# Mutating an antibody Fv against a DUF7662 domain

The target was a DUF7662 domain-containing protein from Caulobacteraceae: MGKYDPLRDYLRRQQAGEFELTFAEIERKLGALLPNSANRPQWWTNVTDPSGSNVQREAWRAAGFEAFLVAGRDRVRFRRVQ

The starting binder was an antibody Fv: VH: QVQLVQSGAEVKKPGSSVKVSCKASGGTFSNLKISWVRQAPGQGLEWMGWINLSTGTTNYAQKFQGRVIITADESSNTAYMELNSLKSEDTAVYYCAKIGPEYYDGDTDHDVYVLGIWGQGTMVTVSS VL: DIVLTQTPLSLPVSLGDQASISCRSSQSLEDEYGDNYLHWYLQKPGQSPKLLIYKVSNRASGVPDRFSGSGSGTDFTLKISRVEAEDLGVYFCSQDPHGNPETFGAGTKLELK

The predicted pose of the binder on its target:
Amino acid sequence: MGKYDPLRDYLRRQQAGEFELTFAEIERKLGALLPNSANRPQWWTNVTDPSGSNVQREAWRAAGFEAFLVAGRDRVRFRRVQ
Amino acid sequence: QVQLVQSGAEVKKPGSSVKVSCKASGGTFSNLKISWVRQAPGQGLEWMGWINLSTGTTNYAQKFQGRVIITADESSNTAYMELNSLKSEDTAVYYCAKIGPEYYDGDTDHDVYVLGIWGQGTMVTVSS
Amino acid sequence: DIVLTQTPLSLPVSLGDQASISCRSSQSLEDEYGDNYLHWYLQKPGQSPKLLIYKVSNRASGVPDRFSGSGSGTDFTLKISRVEAEDLGVYFCSQDPHGNPETFGAGTKLELK
Repeated sequence: MGKYDPLRDYLRRQQAGEFELTFAEIERKLGALLPNSANRPQWWTNVTDPSGSNVQREAWRAAGFEAFLVAGRDRVRFRRVQ
Repeated sequence: QVQLVQSGAEVKKPGSSVKVSCKASGGTFSNLKISWVRQAPGQGLEWMGWINLSTGTTNYAQKFQGRVIITADESSNTAYMELNSLKSEDTAVYYCAKIGPEYYDGDTDHDVYVLGIWGQGTMVTVSS
Repeated sequence: DIVLTQTPLSLPVSLGDQASISCRSSQSLEDEYGDNYLHWYLQKPGQSPKLLIYKVSNRASGVPDRFSGSGSGTDFTLKISRVEAEDLGVYFCSQDPHGNPETFGAGTKLELK
């Protein structure tokens, strides 16, 4: 089981097309710490980072979502793609 | 340079509780994460739990679930570890340590939960 | 839980010797990208532990290049090419692929003959 599979599975159960989760809510769902890189907006976007990890992006993409860090960098907006 | 300073040694009776503090200084802490590890005399290291001070998220080793409470005051960069229902086998040095993302490079998003900076330790002795 | 078994438990050396310490894991520490989450700490007498090597082979800041780590999967080794007096103490391996549960080996005491 990958680190971000619990987030993917949670997102797959959601009926809403758009909603927000706090970092605390995400960490509780993962049972793990978010990396410090998660404080950077680029970590949450669909833009591939060849110098970093993309496994988190695959989790929400596999659930049919894209993600955006909300101002203050303590909340993430998830929006269903198409 | 980041330093972790712990509260002083304590002597406790069985059945009581202890609360050890751990204050971080010497840096900017927007994502401070603290792990608690203990070491019984002459023994190895035993992980107890961690806290993310910015999110309040905690996780406890199964052995200590129900007896340990890790809390924090983010405004003072201080973590606390409370261990309840003390027994003689809880006699140990209790360390806090900063979980440091600075020990991973930029090619992995997997946090490396290395304990890069350690407090000086707090001896807790449990005796009748 | 993942069990880490260190050998030897005691390693007597003379200064200048090469030293080698083994850490064996009950489960693979390798993730889907080939990274292995095995770390080494040194606890000198009367001191707190100090990070030495992370992710098998990466030296922490200030650690001399006489320290090297190797291995993958379940078998890992820490080597010291020429032991110096400041290297004496207890070496612990640890694993933390996701920080839960973190475990440590029992330690290897590096001491003078």

Numbering runs sequentially along each chain. Binder residues carry VH or VL, and all others belong to the target. Structures and binding effects were computed, not measured.

The site included helical E27 and N36 and the loop from G31 to P35. Initially, VH N52, VH T55 and VH T57 hydrogen-bonded to E27, while VH K33, VH W50, VH N52 and VH Y113 surrounded L33.

## Step 1: VH Y104->F + VH Y113->V

In CDR-H3, VH Y104 grazed P35, N36 and S37, while VH Y113 lay against L33 and hydrogen-bonded to its backbone. The variant was predicted to bind less tightly than the start. No reliable pose emerged, but valine has neither the reach nor the hydroxyl to replace tyrosine at L33.

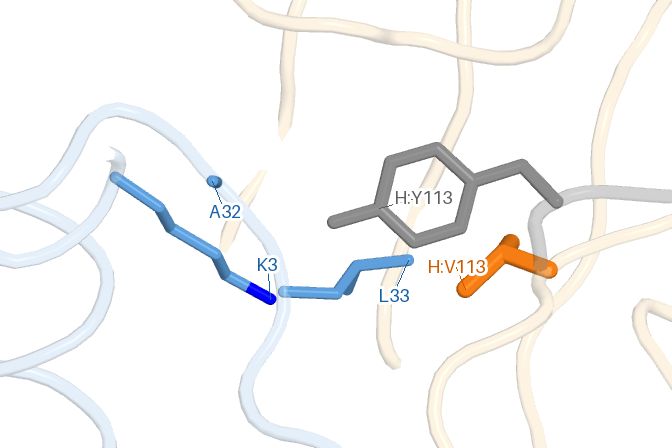
VH Y113->V overlaid on the earlier pose near K3, A32 and L33, with the old side chain gray, the new one orange and target residues blue. Dashes in these pictures mark polar contacts in a single prediction; a bond that most other predictions lack is treated as absent in the text.

## Step 2: VH W50->L + VH D107->H

VH W50 in CDR-H2 covered A32 and L33, and VH D107 in CDR-H3 skimmed G52 and S53. The computed effect was a reduction in binding. The pose was uncertain, though leucine plausibly covered less of the hydrophobic loop than tryptophan's broad ring.

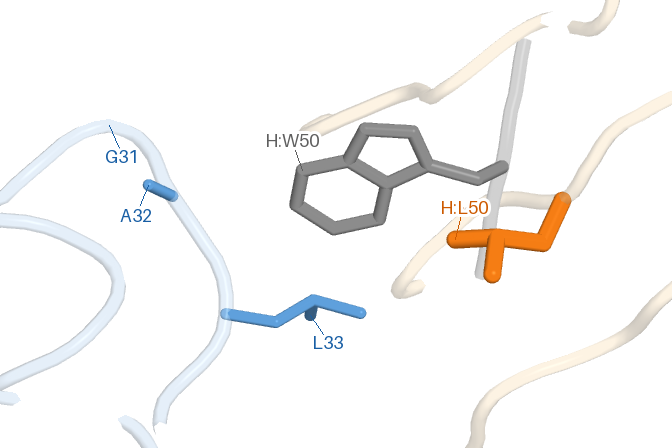
VH W50->L beside G31, A32 and L33.

## Step 3: VH P101->R + VH G106->D

Neither CDR-H3 residue touched the target steadily. In the model, the pair left the binder worse at binding, with no dependable pose. Contacts did not explain this; replacing rigid proline and flexible glycine may have reshaped the loop.

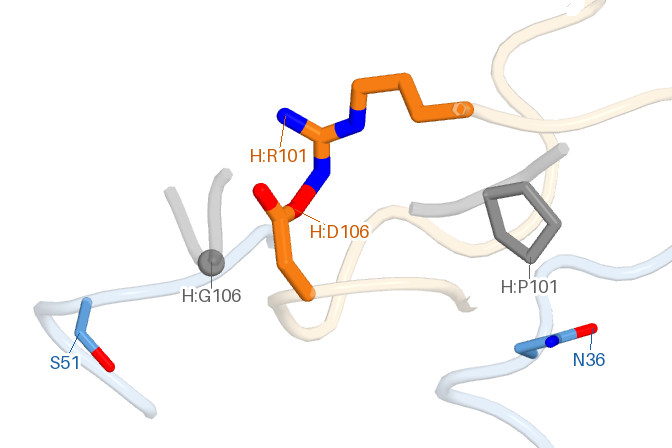
VH P101->R + VH G106->D overlaid on the earlier pose near N36 and S51.

## Step 4: VH N31->Y + VL Y33->K

VH N31 in CDR-H1 hydrogen-bonded to N39, and VL Y33 in CDR-L1 rested on V55. With both replaced, the predicted hold was tighter. VH Y31 lay across N36 and N39, and VL K33 met S53. An aromatic face can stack on amides, which may have helped, although neither mutation was tested alone. This became the best design so far.

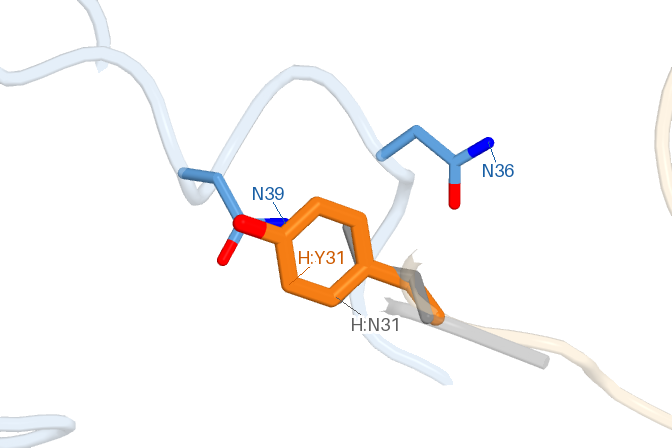
VH N31->Y beside N36 and N39.

## Step 5: VH Y103->F + VL N100->M

VH Y103 in CDR-H3 had no steady contact, and VL N100 in CDR-L3 brushed G31 and A32. The pair was predicted to be detrimental. VH F103 stayed clear, VL M100 still only brushed the loop, and VL H98 gained contact with K3. None of this accounted for the decline.

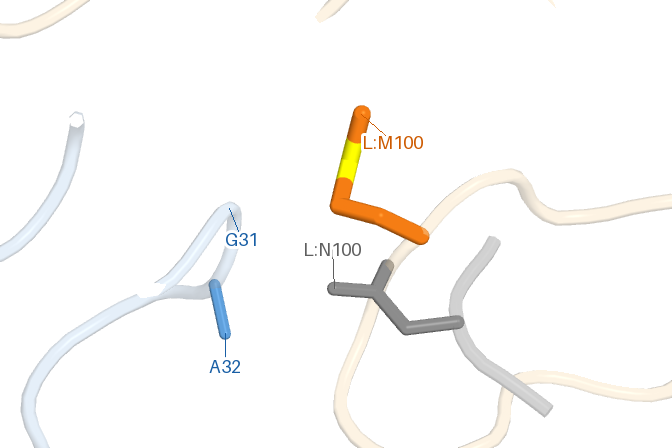
VL N100->M beside G31 and A32.

## Step 6: VH Y31->R + VH N52->K

VH Y31 covered N36 and N39, while VH N52 in CDR-H2 hydrogen-bonded to E27 and touched L33. This variant was predicted to bind far less tightly than the best design so far, and had no credible pose. Lysine complements glutamate in charge, but may have been too long for this spot.

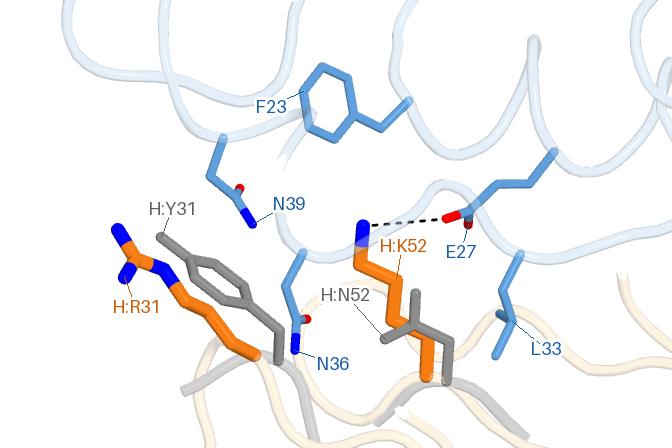
VH Y31->R + VH N52->K near F23, E27, L33, N36 and N39.

## Step 7: VH N52->E + VH Y104->D

VH N52 bonded to E27, and VH Y104 by now hydrogen-bonded to R40. The modelled effect was a large reduction in binding, without a trustworthy pose. Glutamate would face E27 with a like charge. Both charges had now fared badly at VH 52, suggesting a need for a compact, neutral donor, though each came with another mutation.

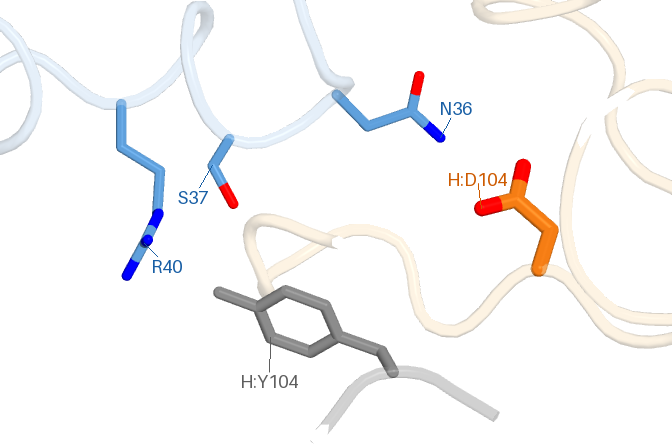
VH Y104->D overlaid on the earlier pose near N36, S37 and R40.

## Step 8: VH Y31->S + VH T57->S

VH Y31 rested on N36 and N39, and VH T57 in CDR-H2 both touched and hydrogen-bonded to E27. In the model, the serines left binding about the same. VH S57 kept the bond through its hydroxyl, while VH S31 lost contact. VH D111 released K3 and Y4 as VL H98 met K3. The ring at VH 31 thus seemed dispensable here, but the pair was not kept.

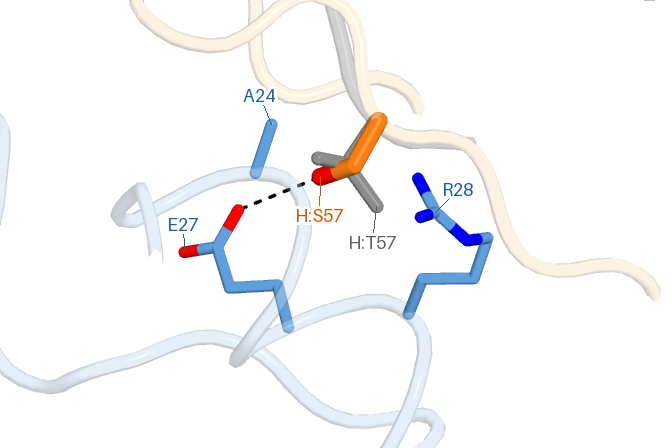
VH T57->S beside A24, E27 and R28.

## Step 9: VH Y113->S + VL E32->P

VH Y113 held L33 by ring and hydroxyl, and VL E32 in CDR-L1 touched V55. The predicted hold became looser. Neither replacement reached the target steadily. New contacts, from VH K33 to the L34 backbone and VL H98 to K3, apparently did not compensate.

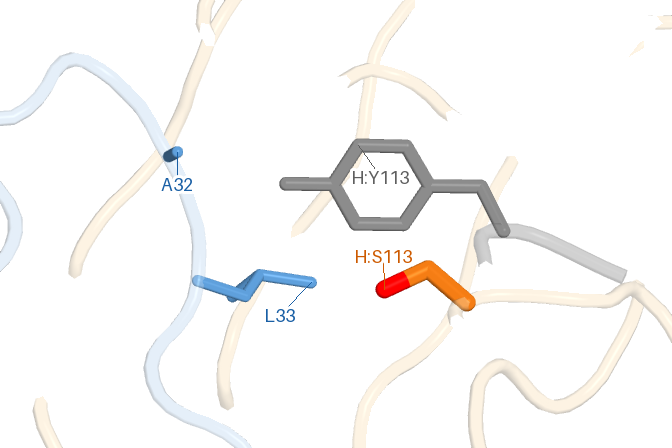
VH Y113->S near A32 and L33.

## Step 10: VL N100->M + VL P101->T

In CDR-L3, VL N100 grazed G31 and A32, and VL P101 had no steady contact. The pair was predicted to be beneficial and became the best design so far.

VL M100 settled onto A32, while VL T101 stayed clear. The backbones of VL G99 and L33 hydrogen-bonded, and the VL H98 backbone bonded to K3, which VH D111 released along with Y4. Methionine had not packed this way in step 5, so removing proline may have let the loop bring it onto the small hydrophobic A32.

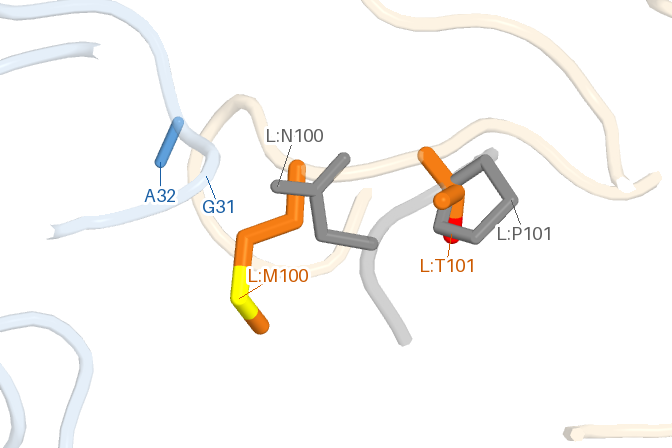
VL N100->M + VL P101->T beside G31 and A32.

## Step 11: VH D111->N + VL A60->E

VH D111 in CDR-H3 lay against P35, and VL A60 in CDR-L2 made no steady contact. The variant was predicted to bind more tightly and was carried forward.

VH N111 only grazed P35 and VL E60 stayed clear, so the gain was probably indirect. VH D109 formed a salt bridge with K3 and a hydrogen bond to Y4, VH N59 bonded to the G31 backbone, and VL H98 lost its packing on K3. Removing a nearby negative charge may have helped VH D109 pair with K3.

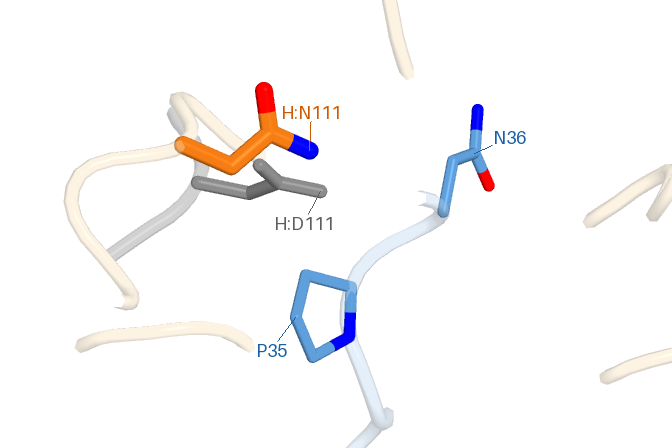
VH D111->N beside P35 and N36.

## Step 12: VH Y31->D + VL M100->L

VH Y31 covered N36 and N39, and VL M100 sat on A32. The computed effect was a large reduction in binding. VL L100 still met A32 and VH N111 closed on P35, but VH D31 lost contact and the salt bridge between VH D109 and K3 disappeared. Since serine had been tolerated at VH 31, the added charge or the broken bridge seemed likelier causes than the missing ring.

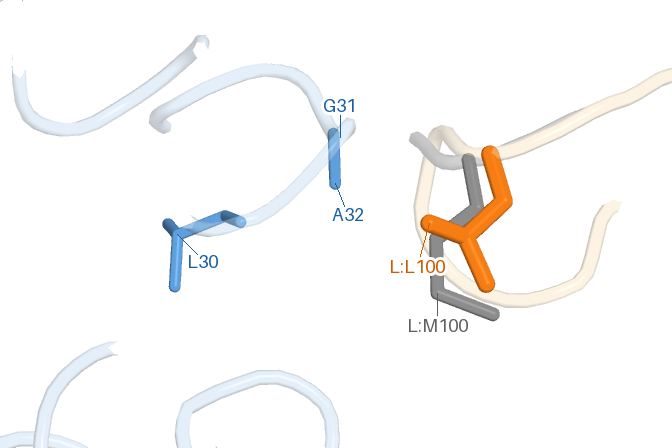
VL M100->L beside L30, G31 and A32.

## Step 13: VH Y31->H + VH K33->D

In CDR-H1, VH Y31 lay on N36 and N39, while VH K33 touched L33 and hydrogen-bonded to N36. The model left this binder far worse at binding, with no reliable pose. Aspartate lacks both lysine's long aliphatic stem and its donor group, a plausible cause, although histidine may have contributed.

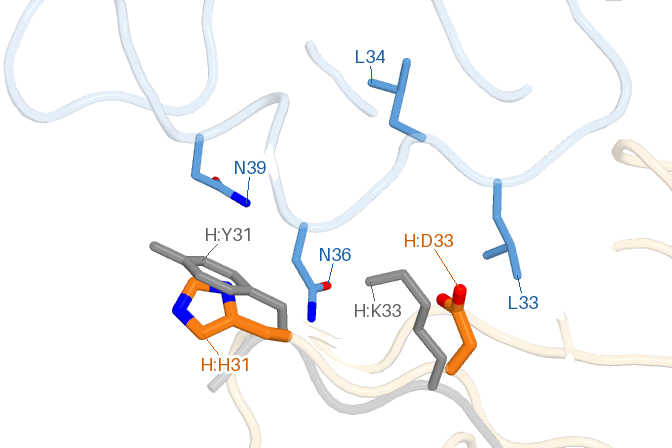
VH Y31->H + VH K33->D overlaid on the earlier pose near L33, L34, N36 and N39.

## Step 14: VH Y104->H + VH Y113->V

VH Y104 lay against R40 and hydrogen-bonded to it. VH Y113 now bonded to K3 and covered L33 and P35. The predicted hold was looser. VH H104 bonded to S37 instead, and VH V113 lost contact. VH K33 reached the L34 backbone and VL H98 touched K3, but these apparently could not replace two large rings.

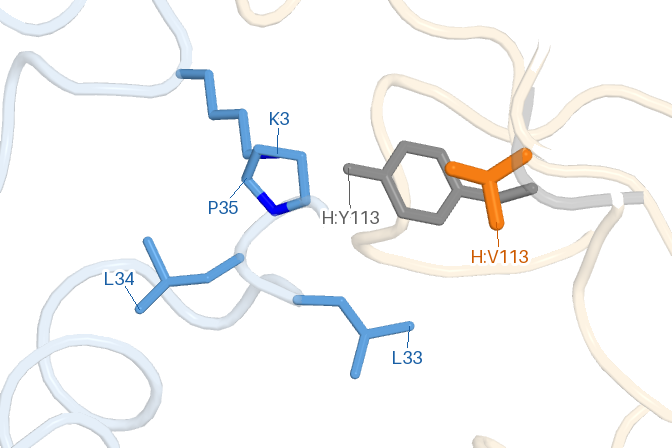
VH Y113->V near K3, L33, L34 and P35.

## Step 15: VH T57->I + VH Y113->R

VH T57 touched A24 and hydrogen-bonded to E27, while VH Y113 spanned K3, L33 and P35. The pair was predicted to be strongly detrimental, and the pose was unresolved. Isoleucine offers E27 no hydroxyl, and arginine would bring positive charge toward K3; either could have hurt.

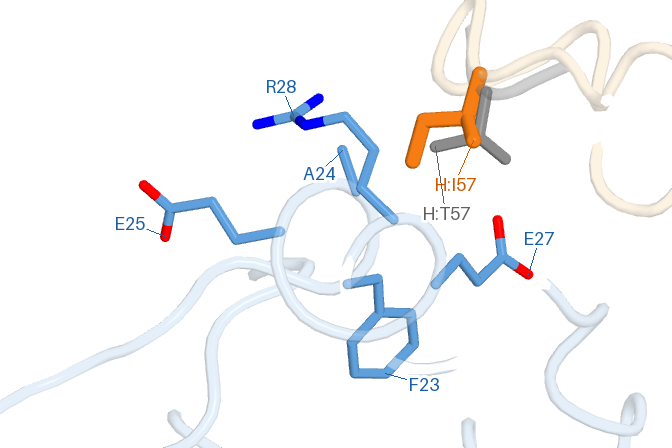
VH T57->I overlaid on the earlier pose near F23, A24, E25, E27 and R28.

## Step 16: VH N59->Q + VH D107->S

VH N59 in CDR-H2 hydrogen-bonded to the G31 backbone, and the VH D107 backbone bonded to Q56. The variant was predicted to bind less tightly. VH Q59 merely skimmed G31 and A32, perhaps because its extra carbon misplaced the amide, and VH S107 only grazed S53. VH D109 also lost Y4, and gains at L33, L34 and P35 apparently fell short.

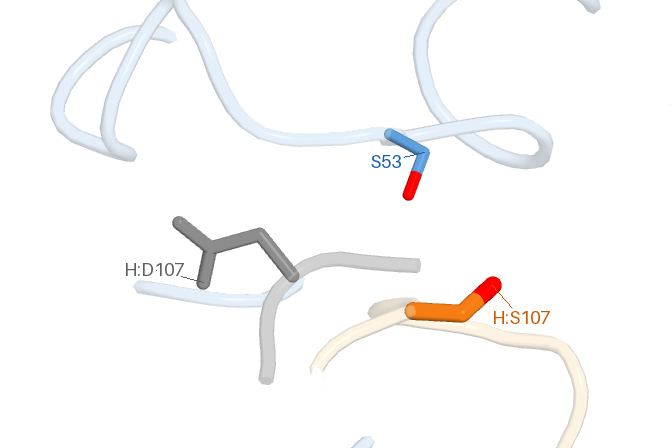
VH D107->S near S53, with the old binder overlaid on the new pose.

## Step 17: VH T57->S + VH D105->G

VH T57 touched A24 and bonded to E27, while VH D105 in CDR-H3 had no steady contact. The modelled effect was a reduction in binding. VH S57 kept E27 but lost A24, and VH G105 stayed clear. Serine had been tolerated in step 8, so a floppier CDR-H3 was at least as plausible a cause as the missing methyl.

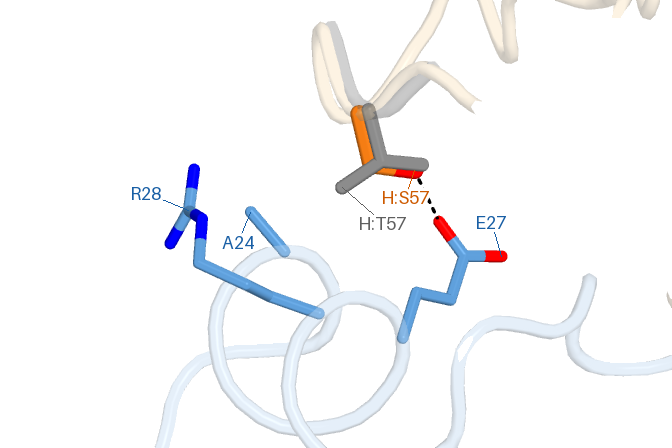
VH T57->S beside A24, E27 and R28.

## The final design

The best design overall came from step 11: VH: QVQLVQSGAEVKKPGSSVKVSCKASGGTFSYLKISWVRQAPGQGLEWMGWINLSTGTTNYAQKFQGRVIITADESSNTAYMELNSLKSEDTAVYYCAKIGPEYYDGDTDHNVYVLGIWGQGTMVTVSS VL: DIVLTQTPLSLPVSLGDQASISCRSSQSLEDEKGDNYLHWYLQKPGQSPKLLIYKVSNRESGVPDRFSGSGSGTDFTLKISRVEAEDLGVYFCSQDPHGMTETFGAGTKLELK

It carried VH N31->Y + VH D111->N + VL Y33->K + VL A60->E + VL N100->M + VL P101->T. It was predicted to bind far better than the start, with moderate confidence in the modelled interface.

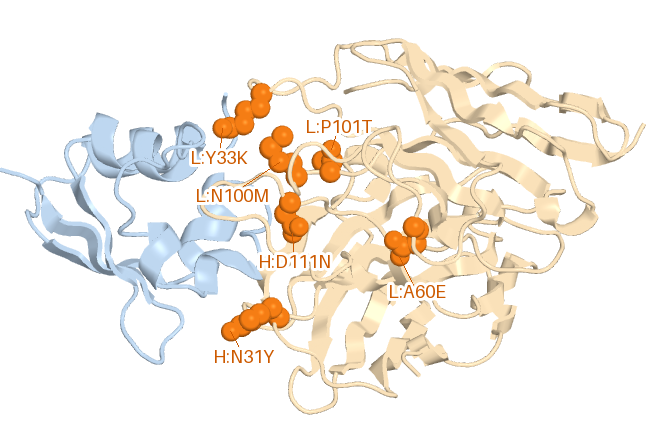
The final complex, with the target pale blue, the binder pale orange and side chains that differ from the start as orange spheres.

## What this target wants

Because mutations came in pairs, single-position preferences remain inferences. The predictions favored covering A32, L33 and P35 with large side chains: VH W50, VH Y113, the stem of VH K33, and VL M100 with threonine beside it. At E27, they favored compact, neutral hydrogen-bond donors: VH N52, VH T55 and VH T57.

Around that core, they favored VH N59 at the G31 backbone, VH Y104 against R40, and an acidic VH D109 facing K3 and Y4. VH 31 accepted tyrosine or serine.

The predictions argued against charge at VH 31 or VH 52, acid at VH 33, losing the hydroxyl at VH 57, and shrinking VH W50 or VH Y113. They also counselled care with CDR-H3 proline and glycine substitutions, even at positions that did not touch the target.